# Fitting an antibody to a ribose-phosphate pyrophosphokinase domain

A greasy helical surface bordered by charged side chains and stretches of backbone poses a chemical problem: a binder must cover the hydrocarbon without stranding polar groups away from water. That was the problem set for an antibody Fv by this site on a ribose-phosphate pyrophosphokinase N-terminal domain-containing protein from the FCB group of bacteria. Nothing here was measured; all structures and binding effects were computed predictions.

Target sequence: MPELKLFAGRSNPRLAERIAKLVGQRLGECQIRNFSDGEIWVKYAENIRGSDVFIIQSTNPPADNLMELLIMVDAARRASARRVTAVIP

Starting Fv: VH: EVQLVESGGGLIQPGGSLRLSCAASGLDLDDAIISWVRQAPGKGLEWVSVLFFSFYPLYAGSVKGRFTISRDNSKNTLYLQMNSLRAEDTAVYYCARMTYSGAFDVWGQGTTVTVSS VL: DIQMTQSPSSLSASVGDRVTITCRASQSIESYLNWYQQKPGKAPKLLIYAATKLQSGVPSRFSGSGSGTDFTLTISSLQPEDFATYYCQQSYSLDGITFGPGTKVDIK

Folding the sequences together gives this model.
């Protein structure tokens, strides 16, 4: 079975930790930064190749919340995750 | 230099269908956020649809269920499939690149769609 | 949807004048507000993004201010090439992007 990896965006870190605890998983290491021009940069600090990746992110406005989720999904796909699932509370 | 070039506009009867194309150069559509924005004659700008990267579309309520945004990566081309066209869909249709701040910083020249009996 | 309004709908001004255009959102959009210039028969051109940031290649006589619900585009010294229609656009909600109705600036 592929390894399950759980990550969170920055929109609601407390809720993300609570979800991780309930499912018995730790949140994986992921670097998320904003550049001065508003670009969002994401790097997975763990090997997610072939993994089932879950990303916890609330997507209510402002636009950055949805944008961040989509960039995290795109980055996981480019890092060859087997499957990427958004968990939108 | 980034360029977006629209094509596929024309005259169509109500209820008909058209597919618009947006050919991109100087950027890879897999890395981009591209939107369709339209402008009815003598009117303001109206957002129609956006495709985030290669996988996530959003639609304005006025076109949801009738229009489909898609792309063909081998041609670096974005499409807008417009079905069940109505007179109020008459407009110049632009494709435009969206920045991460949600602004449209690169625009095509537009293609004209006229829906008339 | 977040409704955007602009004032005035049109104005006439002389070369060298300071021109101010306002945009109002129906709810707070923080600083997620962009400004565009459009000349007849042409595509819009981005002027200001994030309420106050000048787009590359845009003359410094253009500036933006405001946050929340009230925003202003200022042209500090109007030039002949500045007659156009100006639109504001909110990007606070990416699934419901909306533009203002436009402000037409005519040169006397």
């Amino acid at each position: 079975m592929p390894e399950l990896k759980l990550f969170a965006g920055r929109s609601n870190p407390r809720l993300a930790e609570r979800i991780a605890k309930l499912v018995g998983q730790r949140l994986g290491e992921c670097q998320i930064r904003n550049f001065s021009d508003g670009e969002i940069w994401v790097k997975y600090a763990e090997n997610i190749r072939g993994s089932d990746v879950f990303i916890i992110q609330s997507t209510n406005p402002p636009a950055d919340n949805l944008m961040e989720l989509l960039i995290m999904v795109d980055a996981a796909r480019r890092a060859s995750a087997r499957r990427v699932t958004a968990v939108i509370p | 230099e980034v360029q977006l070039v629209e094509s596929g506009g024309g005259l169509i009867q109500p209820g008909g269908s058209l597919r618009l194309s947006c050919a991109a150069s100087g950027l890879d559509l897999d890395d981009a956020i591209i939107s369709w924005v339209r402008q009815a004659p003598g009117k303001g700008l109206e957002w129609v649809s956006v495709l985030f990267f290669s996988f996530y579309p959003l639609y304005a309520g006025s076109v949801k269920g009738r229009f489909t945004i898609s792309r063909d990566n081998s041609k670096n081309t974005l499409y807008l499939q417009m079905n069940s066209l109505r007179a109020e869909d008459t407009a110049v249709y632009y494709c435009a690149r969206m920045t991460y701040s949600g602004a449209f910083d690169v625009w095509g020249q537009g293609t004209t769609v006229t829906v008339s009996s | 949807d977040i409704q955007m309004t602009q004032s005035p709908s049109s104005l006439s001004a002389s070369v060298g004048d300071r021109v101010t255009i306002t945009c109002r959102a129906s709810q707070s959009i923080e600083s997620y507000l962009n400004w565009y210039q459009q000349k007849p028969g042409k595509a819009p051109k981005l002027l200001i993004y994030a309420a106050t940031k000048l787009q590359s290649g845009v003359p410094s006589r253009f500036s933006g201010s405001g946050s929340g619900t009230d925003f202003t585009l200022t042209i500090s010294s109007l030039q002949p090439e500045d007659f156009a229609t100006y639109y504001c656009q909110q990007s606070y909600s990416l699934d419901g992007i909306t533009f203002g109705p436009g402000t037409k600036v005519d040169i006397k």

Numbering runs sequentially along each chain. Antibody residues are labelled VH or VL, and unlabelled residues belong to the target. Each design was made from the best one so far, the parent, and compared with it.

At the start, the aromatic residues of CDR-H2 lay along a helical face running from Leu66 to Arg77, and VH Asp31 formed a salt bridge with Arg78. CDR-H3 reached the strand holding Glu39 and Ile40, while the VL loops gathered around Pro61 through Asp64.

## 1. VH F52T/S54R

With VH F52T/S54R, predicted affinity decreased sharply. VH Phe52 had rested on Met67 and Leu70, and VH Ser54 had grazed Arg77, but the variant could not be placed reliably on the target. Threonine may have covered too little hydrophobic surface, or the new arginine may have repelled Arg77; the two swaps could not be judged separately.

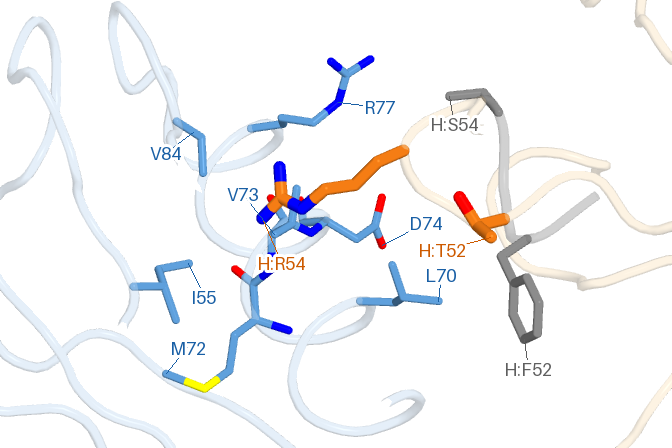
VH F52T/S54R laid onto the parent's pose near Leu70, Asp74 and Arg77, with old side chains gray, new ones orange and target residues blue. Throughout, dashed lines are the polar contacts of just the one model drawn; the description keeps to bonds found in a majority of the models.

## 2. VH F52Y and VL K53Y

Pairing VH F52Y with VL K53Y was expected to hurt badly, and again no dependable pose emerged. The first swap added a hydroxyl to the ring against Met67 and Leu70, where it might have lacked a partner. The second removed a CDR-L2 lysine that had hydrogen-bonded to the Ser36 backbone. Either could have been responsible.

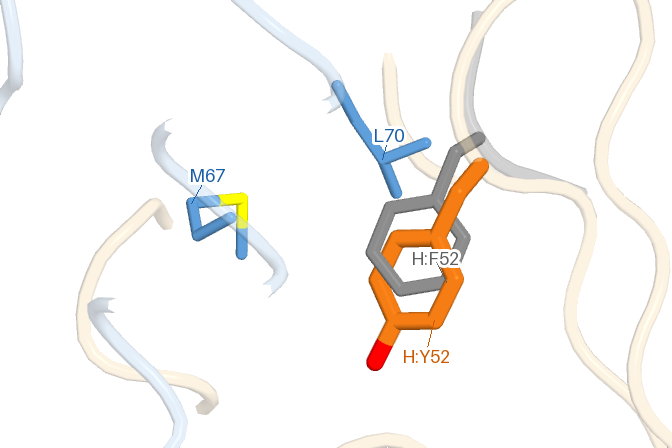
VH F52Y laid onto the parent's pose beside Met67 and Leu70.

## 3. VL L94V

Predicted affinity decreased with VL L94V, in CDR-L3. Valine touched Ala63 just as leucine had, although VL Tyr32 lost its own contact with that residue. Valine branches right beside the backbone, which may have suited this loop poorly.

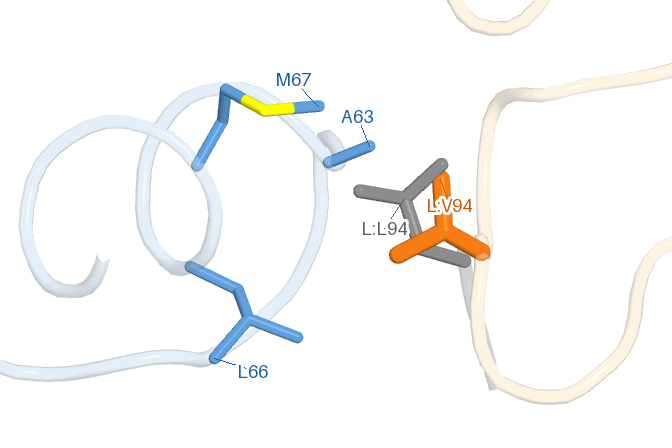
VL L94V near Ala63, Leu66 and Met67.

## 4. VH F55V and VL S91D

A large decrease in predicted affinity followed VH F55V with VL S91D, and the complex could not be modelled with confidence. VH Phe55 had spanned Leu70, Val73, Asp74 and Arg77, a reach that valine would struggle to match. VL Ser91 had only brushed Ala63, and aspartate there may have brought a poorly solvated charge to the interface. Neither swap was tried alone.

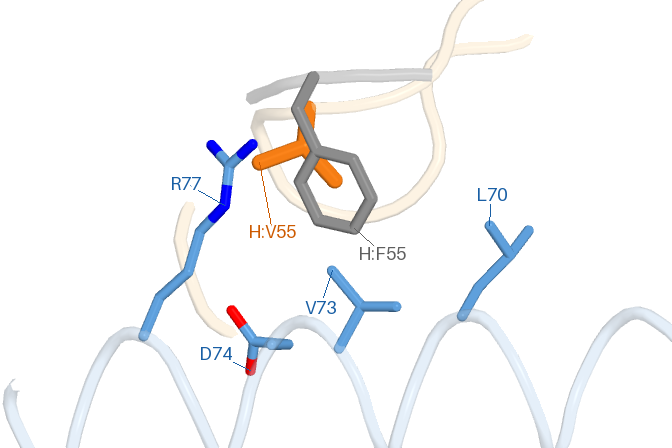
VH F55V with Leu70, Val73, Asp74 and Arg77.

## 5. VH Y100Q

VH Y100Q was expected to help, and this design became the parent. The CDR-H3 tyrosine had leaned on Glu39, Ile40 and Ile71. Glutamine kept the Glu39 and Ile71 contacts, added Met67, and hydrogen-bonded to the Ile40 backbone. A flexible side chain with an amide tip probably suited this junction, where the strand offered a polar partner beside the helix's hydrocarbon.

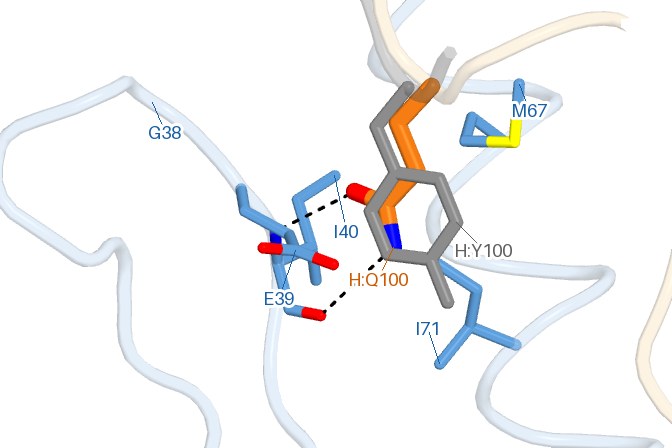
VH Y100Q among Glu39, Ile40, Met67 and Ile71.

## 6. VL L94S

VL L94S left predicted affinity essentially unchanged, so the parent was kept. Leucine, which in this parent lay against both Ala63 and Leu66, gave way to a serine that scarcely reached either. The contacts of VH Gln100 with Ile71 and of VL Tyr32 with Ala63 also disappeared. Leucine's packing apparently contributed little.

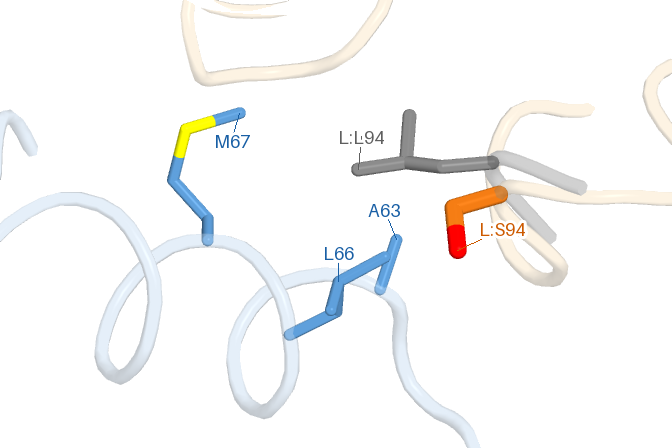
VL L94S beside Ala63, Leu66 and Met67.

## 7. VL Y92P

The swap VL Y92P was expected to hurt severely. Tyrosine had covered Pro61 and Pro62 while its backbone hydrogen-bonded to that of Ala63. Proline lost all of this and merely skimmed Ala63, Leu66 and Met67. VL Glu30 gained a contact with Pro62, but VH Tyr56 left Leu66 and VL Leu94 left Ala63. Besides removing the aromatic face, proline probably forced the CDR-L3 backbone out of its pairing geometry.

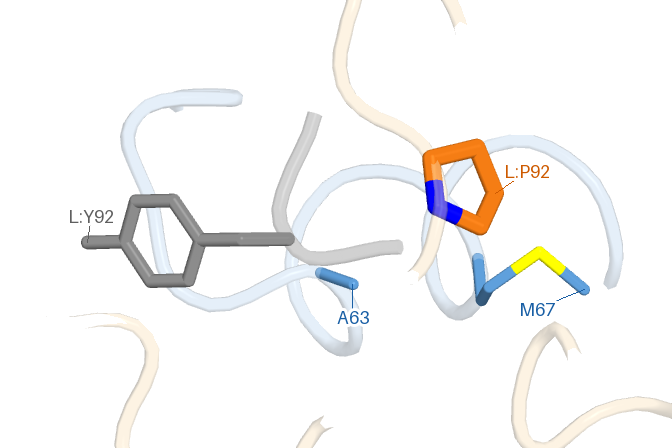
VL Y92P near Ala63 and Met67, with the parent laid onto the new pose.

## 8. VH F53Y

Predicted affinity decreased steeply with VH F53Y, a difference of one hydroxyl. Phenylalanine had nestled against Leu70, Ile71 and Asp74, and tyrosine kept only the last two. VH Tyr56 also lost Leu66, and VL Tyr32 lost Ala63. The hydroxyl gained no hydrogen bond to the target, so the likely cost was fitting a longer, more polar side chain into a snug, largely hydrophobic spot.

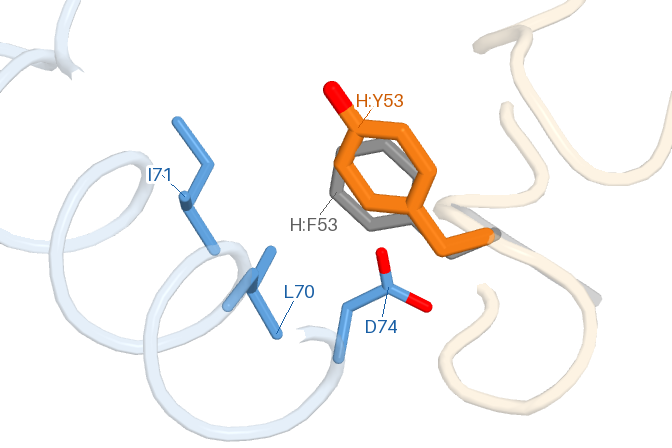
VH F53Y against Leu70, Ile71 and Asp74.

## 9. VL L94F

VL L94F was expected neither to help nor to hurt, and it was not carried forward. The ring kept leucine's contact with Ala63 and exchanged Leu66 for Met67, so there seemed to be room for bulk but no reward for it. VL Tyr32 again lost Ala63, as it had with serine, making that loss a poor explanation for the valine result.

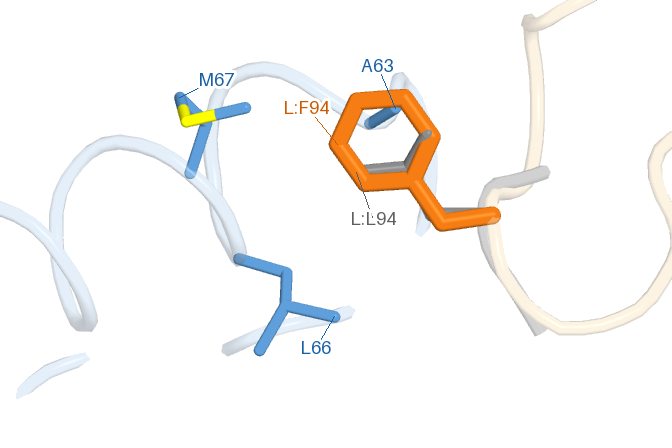
VL L94F alongside Ala63, Leu66 and Met67.

## 10. VH S101K

Predicted affinity increased with VH S101K, which was carried forward. The CDR-H3 serine had made no lasting contact with the target, whereas lysine formed a salt bridge with Asp64. Its length and positive charge apparently let an idle position reach an acidic partner without disturbing other contacts.

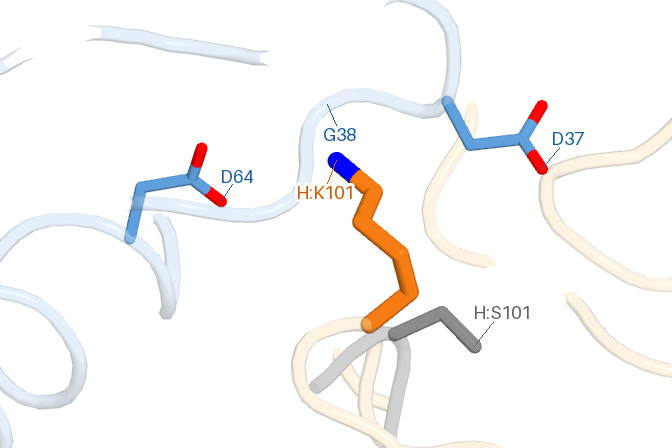
VH S101K near Asp37, Gly38 and Asp64.

## 11. VH S54G and VL S93D

Together, VH S54G and VL S93D were expected to help, and both entered the parent. Glycine gave up serine's glancing contact with Arg77, while aspartate settled against Pro61, which VL Ser93 had hardly reached. The gain could have come from that closer fit, from glycine easing the CDR-H2 turn, or from both.

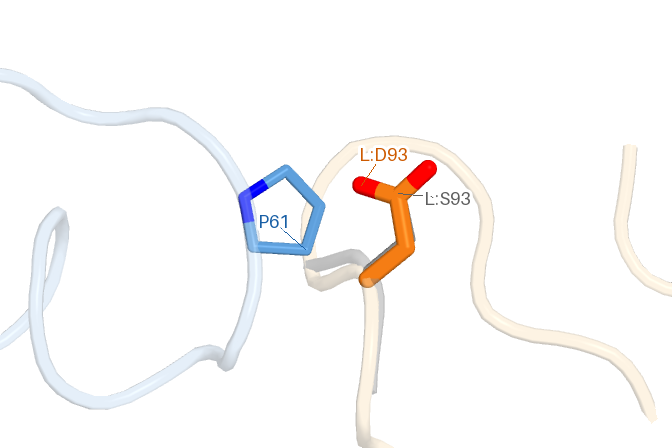
VL S93D next to Pro61.

## 12. VH Y56F

No appreciable change in predicted affinity came from VH Y56F, and the parent stayed. Tyrosine and phenylalanine both rested on Leu70. The ring evidently supplied the contact, and the hydroxyl seemed unimportant here, unlike at VH position 53.

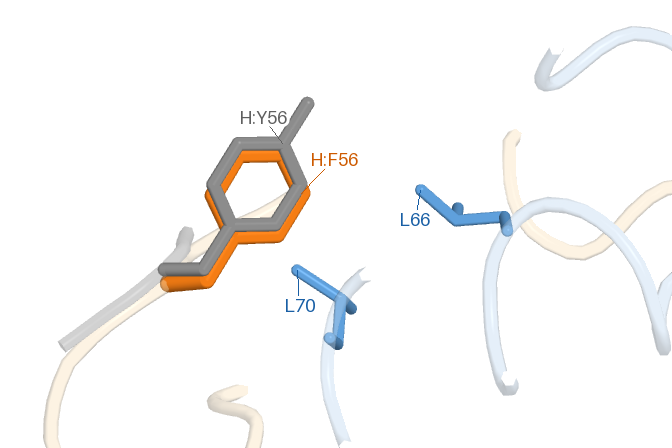
VH Y56F beside Leu66 and Leu70.

## 13. VL Y32F

Predicted affinity held about level with VL Y32F, so tyrosine was retained. In CDR-L1, phenylalanine preserved the packing on Pro62, Ala63 and Asp64 but lost the hydrogen bond to Asp64. That bond may have been worth little more than the bonds to water it replaced, particularly with VH Lys101 already engaging the same carboxylate.

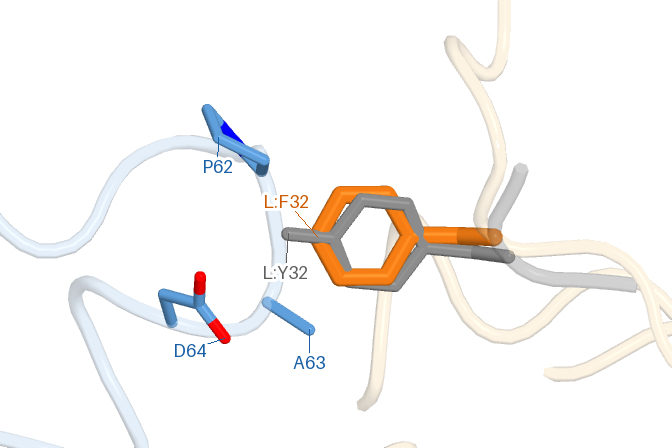
VL Y32F against Pro62, Ala63 and Asp64.

## 14. VL L94I

VL L94I was expected to hurt. Isoleucine touched Ala63 as leucine had, and VL Tyr32 once more lost that residue, so the contacts explained little. However, valine and isoleucine both branch at the beta carbon, whereas leucine and the tolerated serine and phenylalanine do not. This pattern suggested that crowding near the backbone mattered more than overall size.

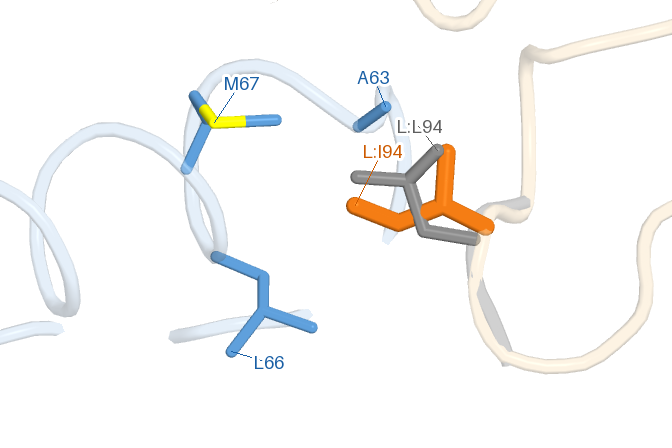
VL L94I with Ala63, Leu66 and Met67.

## 15. VL Y92R

With VL Y92R, predicted affinity decreased, and the parent was kept. Arginine preserved tyrosine's Pro62 contact and the backbone hydrogen bond with Ala63. It lost Pro61, as did VL Asp93, although VH Tyr56 regained Leu66. An aromatic ring probably covered the two prolines better, and the surviving backbone bond may explain why the setback was smaller than with proline.

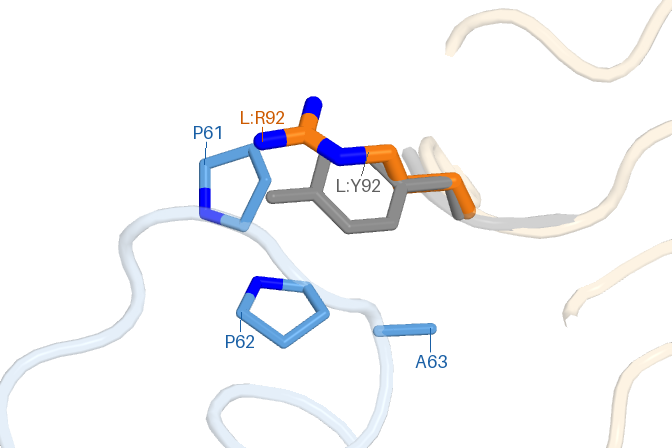
VL Y92R beside Pro61, Pro62 and Ala63.

## What this target wants from a binder

The best design overall was design 11, carrying VH S54G/Y100Q/S101K and VL S93D. Its interface was modelled with confidence, and its predicted affinity was far above that of the starting Fv.

Final Fv: VH: EVQLVESGGGLIQPGGSLRLSCAASGLDLDDAIISWVRQAPGKGLEWVSVLFFGFYPLYAGSVKGRFTISRDNSKNTLYLQMNSLRAEDTAVYYCARMTQKGAFDVWGQGTTVTVSS VL: DIQMTQSPSSLSASVGDRVTITCRASQSIESYLNWYQQKPGKAPKLLIYAATKLQSGVPSRFSGSGSGTDFTLTISSLQPEDFATYYCQQSYDLDGITFGPGTKVDIK

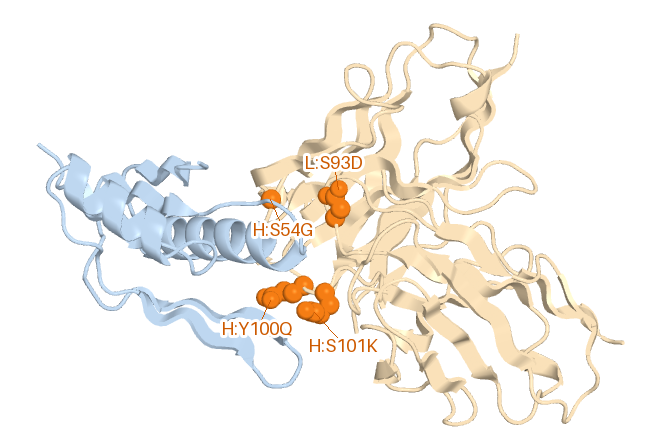
The final complex, with the target pale blue, the Fv pale orange and side chains that differ from the start as orange spheres.

The predictions favored aromatic cover for the helical face around Met67, Leu70 and Ile71. Phenylalanine was clearly preferred to tyrosine at VH 53, while VH 56 accepted either. VH Phe52 and VH Phe55 also looked worth keeping, though they were changed only in paired swaps.

At the margins, the predictions favored polar side chains that reached specific partners: VH Gln100 for the Ile40 backbone and VH Lys101 for Asp64. VH Asp31 kept its salt bridge with Arg78 but was never varied, and VH Gly54 and VL Asp93 were supported only as a pair. The framework residue VH Arg71 lay close to the target's Arg77, a possible repulsion left untested.

Over Pro61 through Asp64, the predictions favored tyrosine at VL 92, with its backbone paired to Ala63, and accepted either tyrosine or phenylalanine at VL 32. They argued against proline or arginine at VL 92, beta-branched residues at the otherwise tolerant VL 94, and a hydroxyl on the ring at VH 53.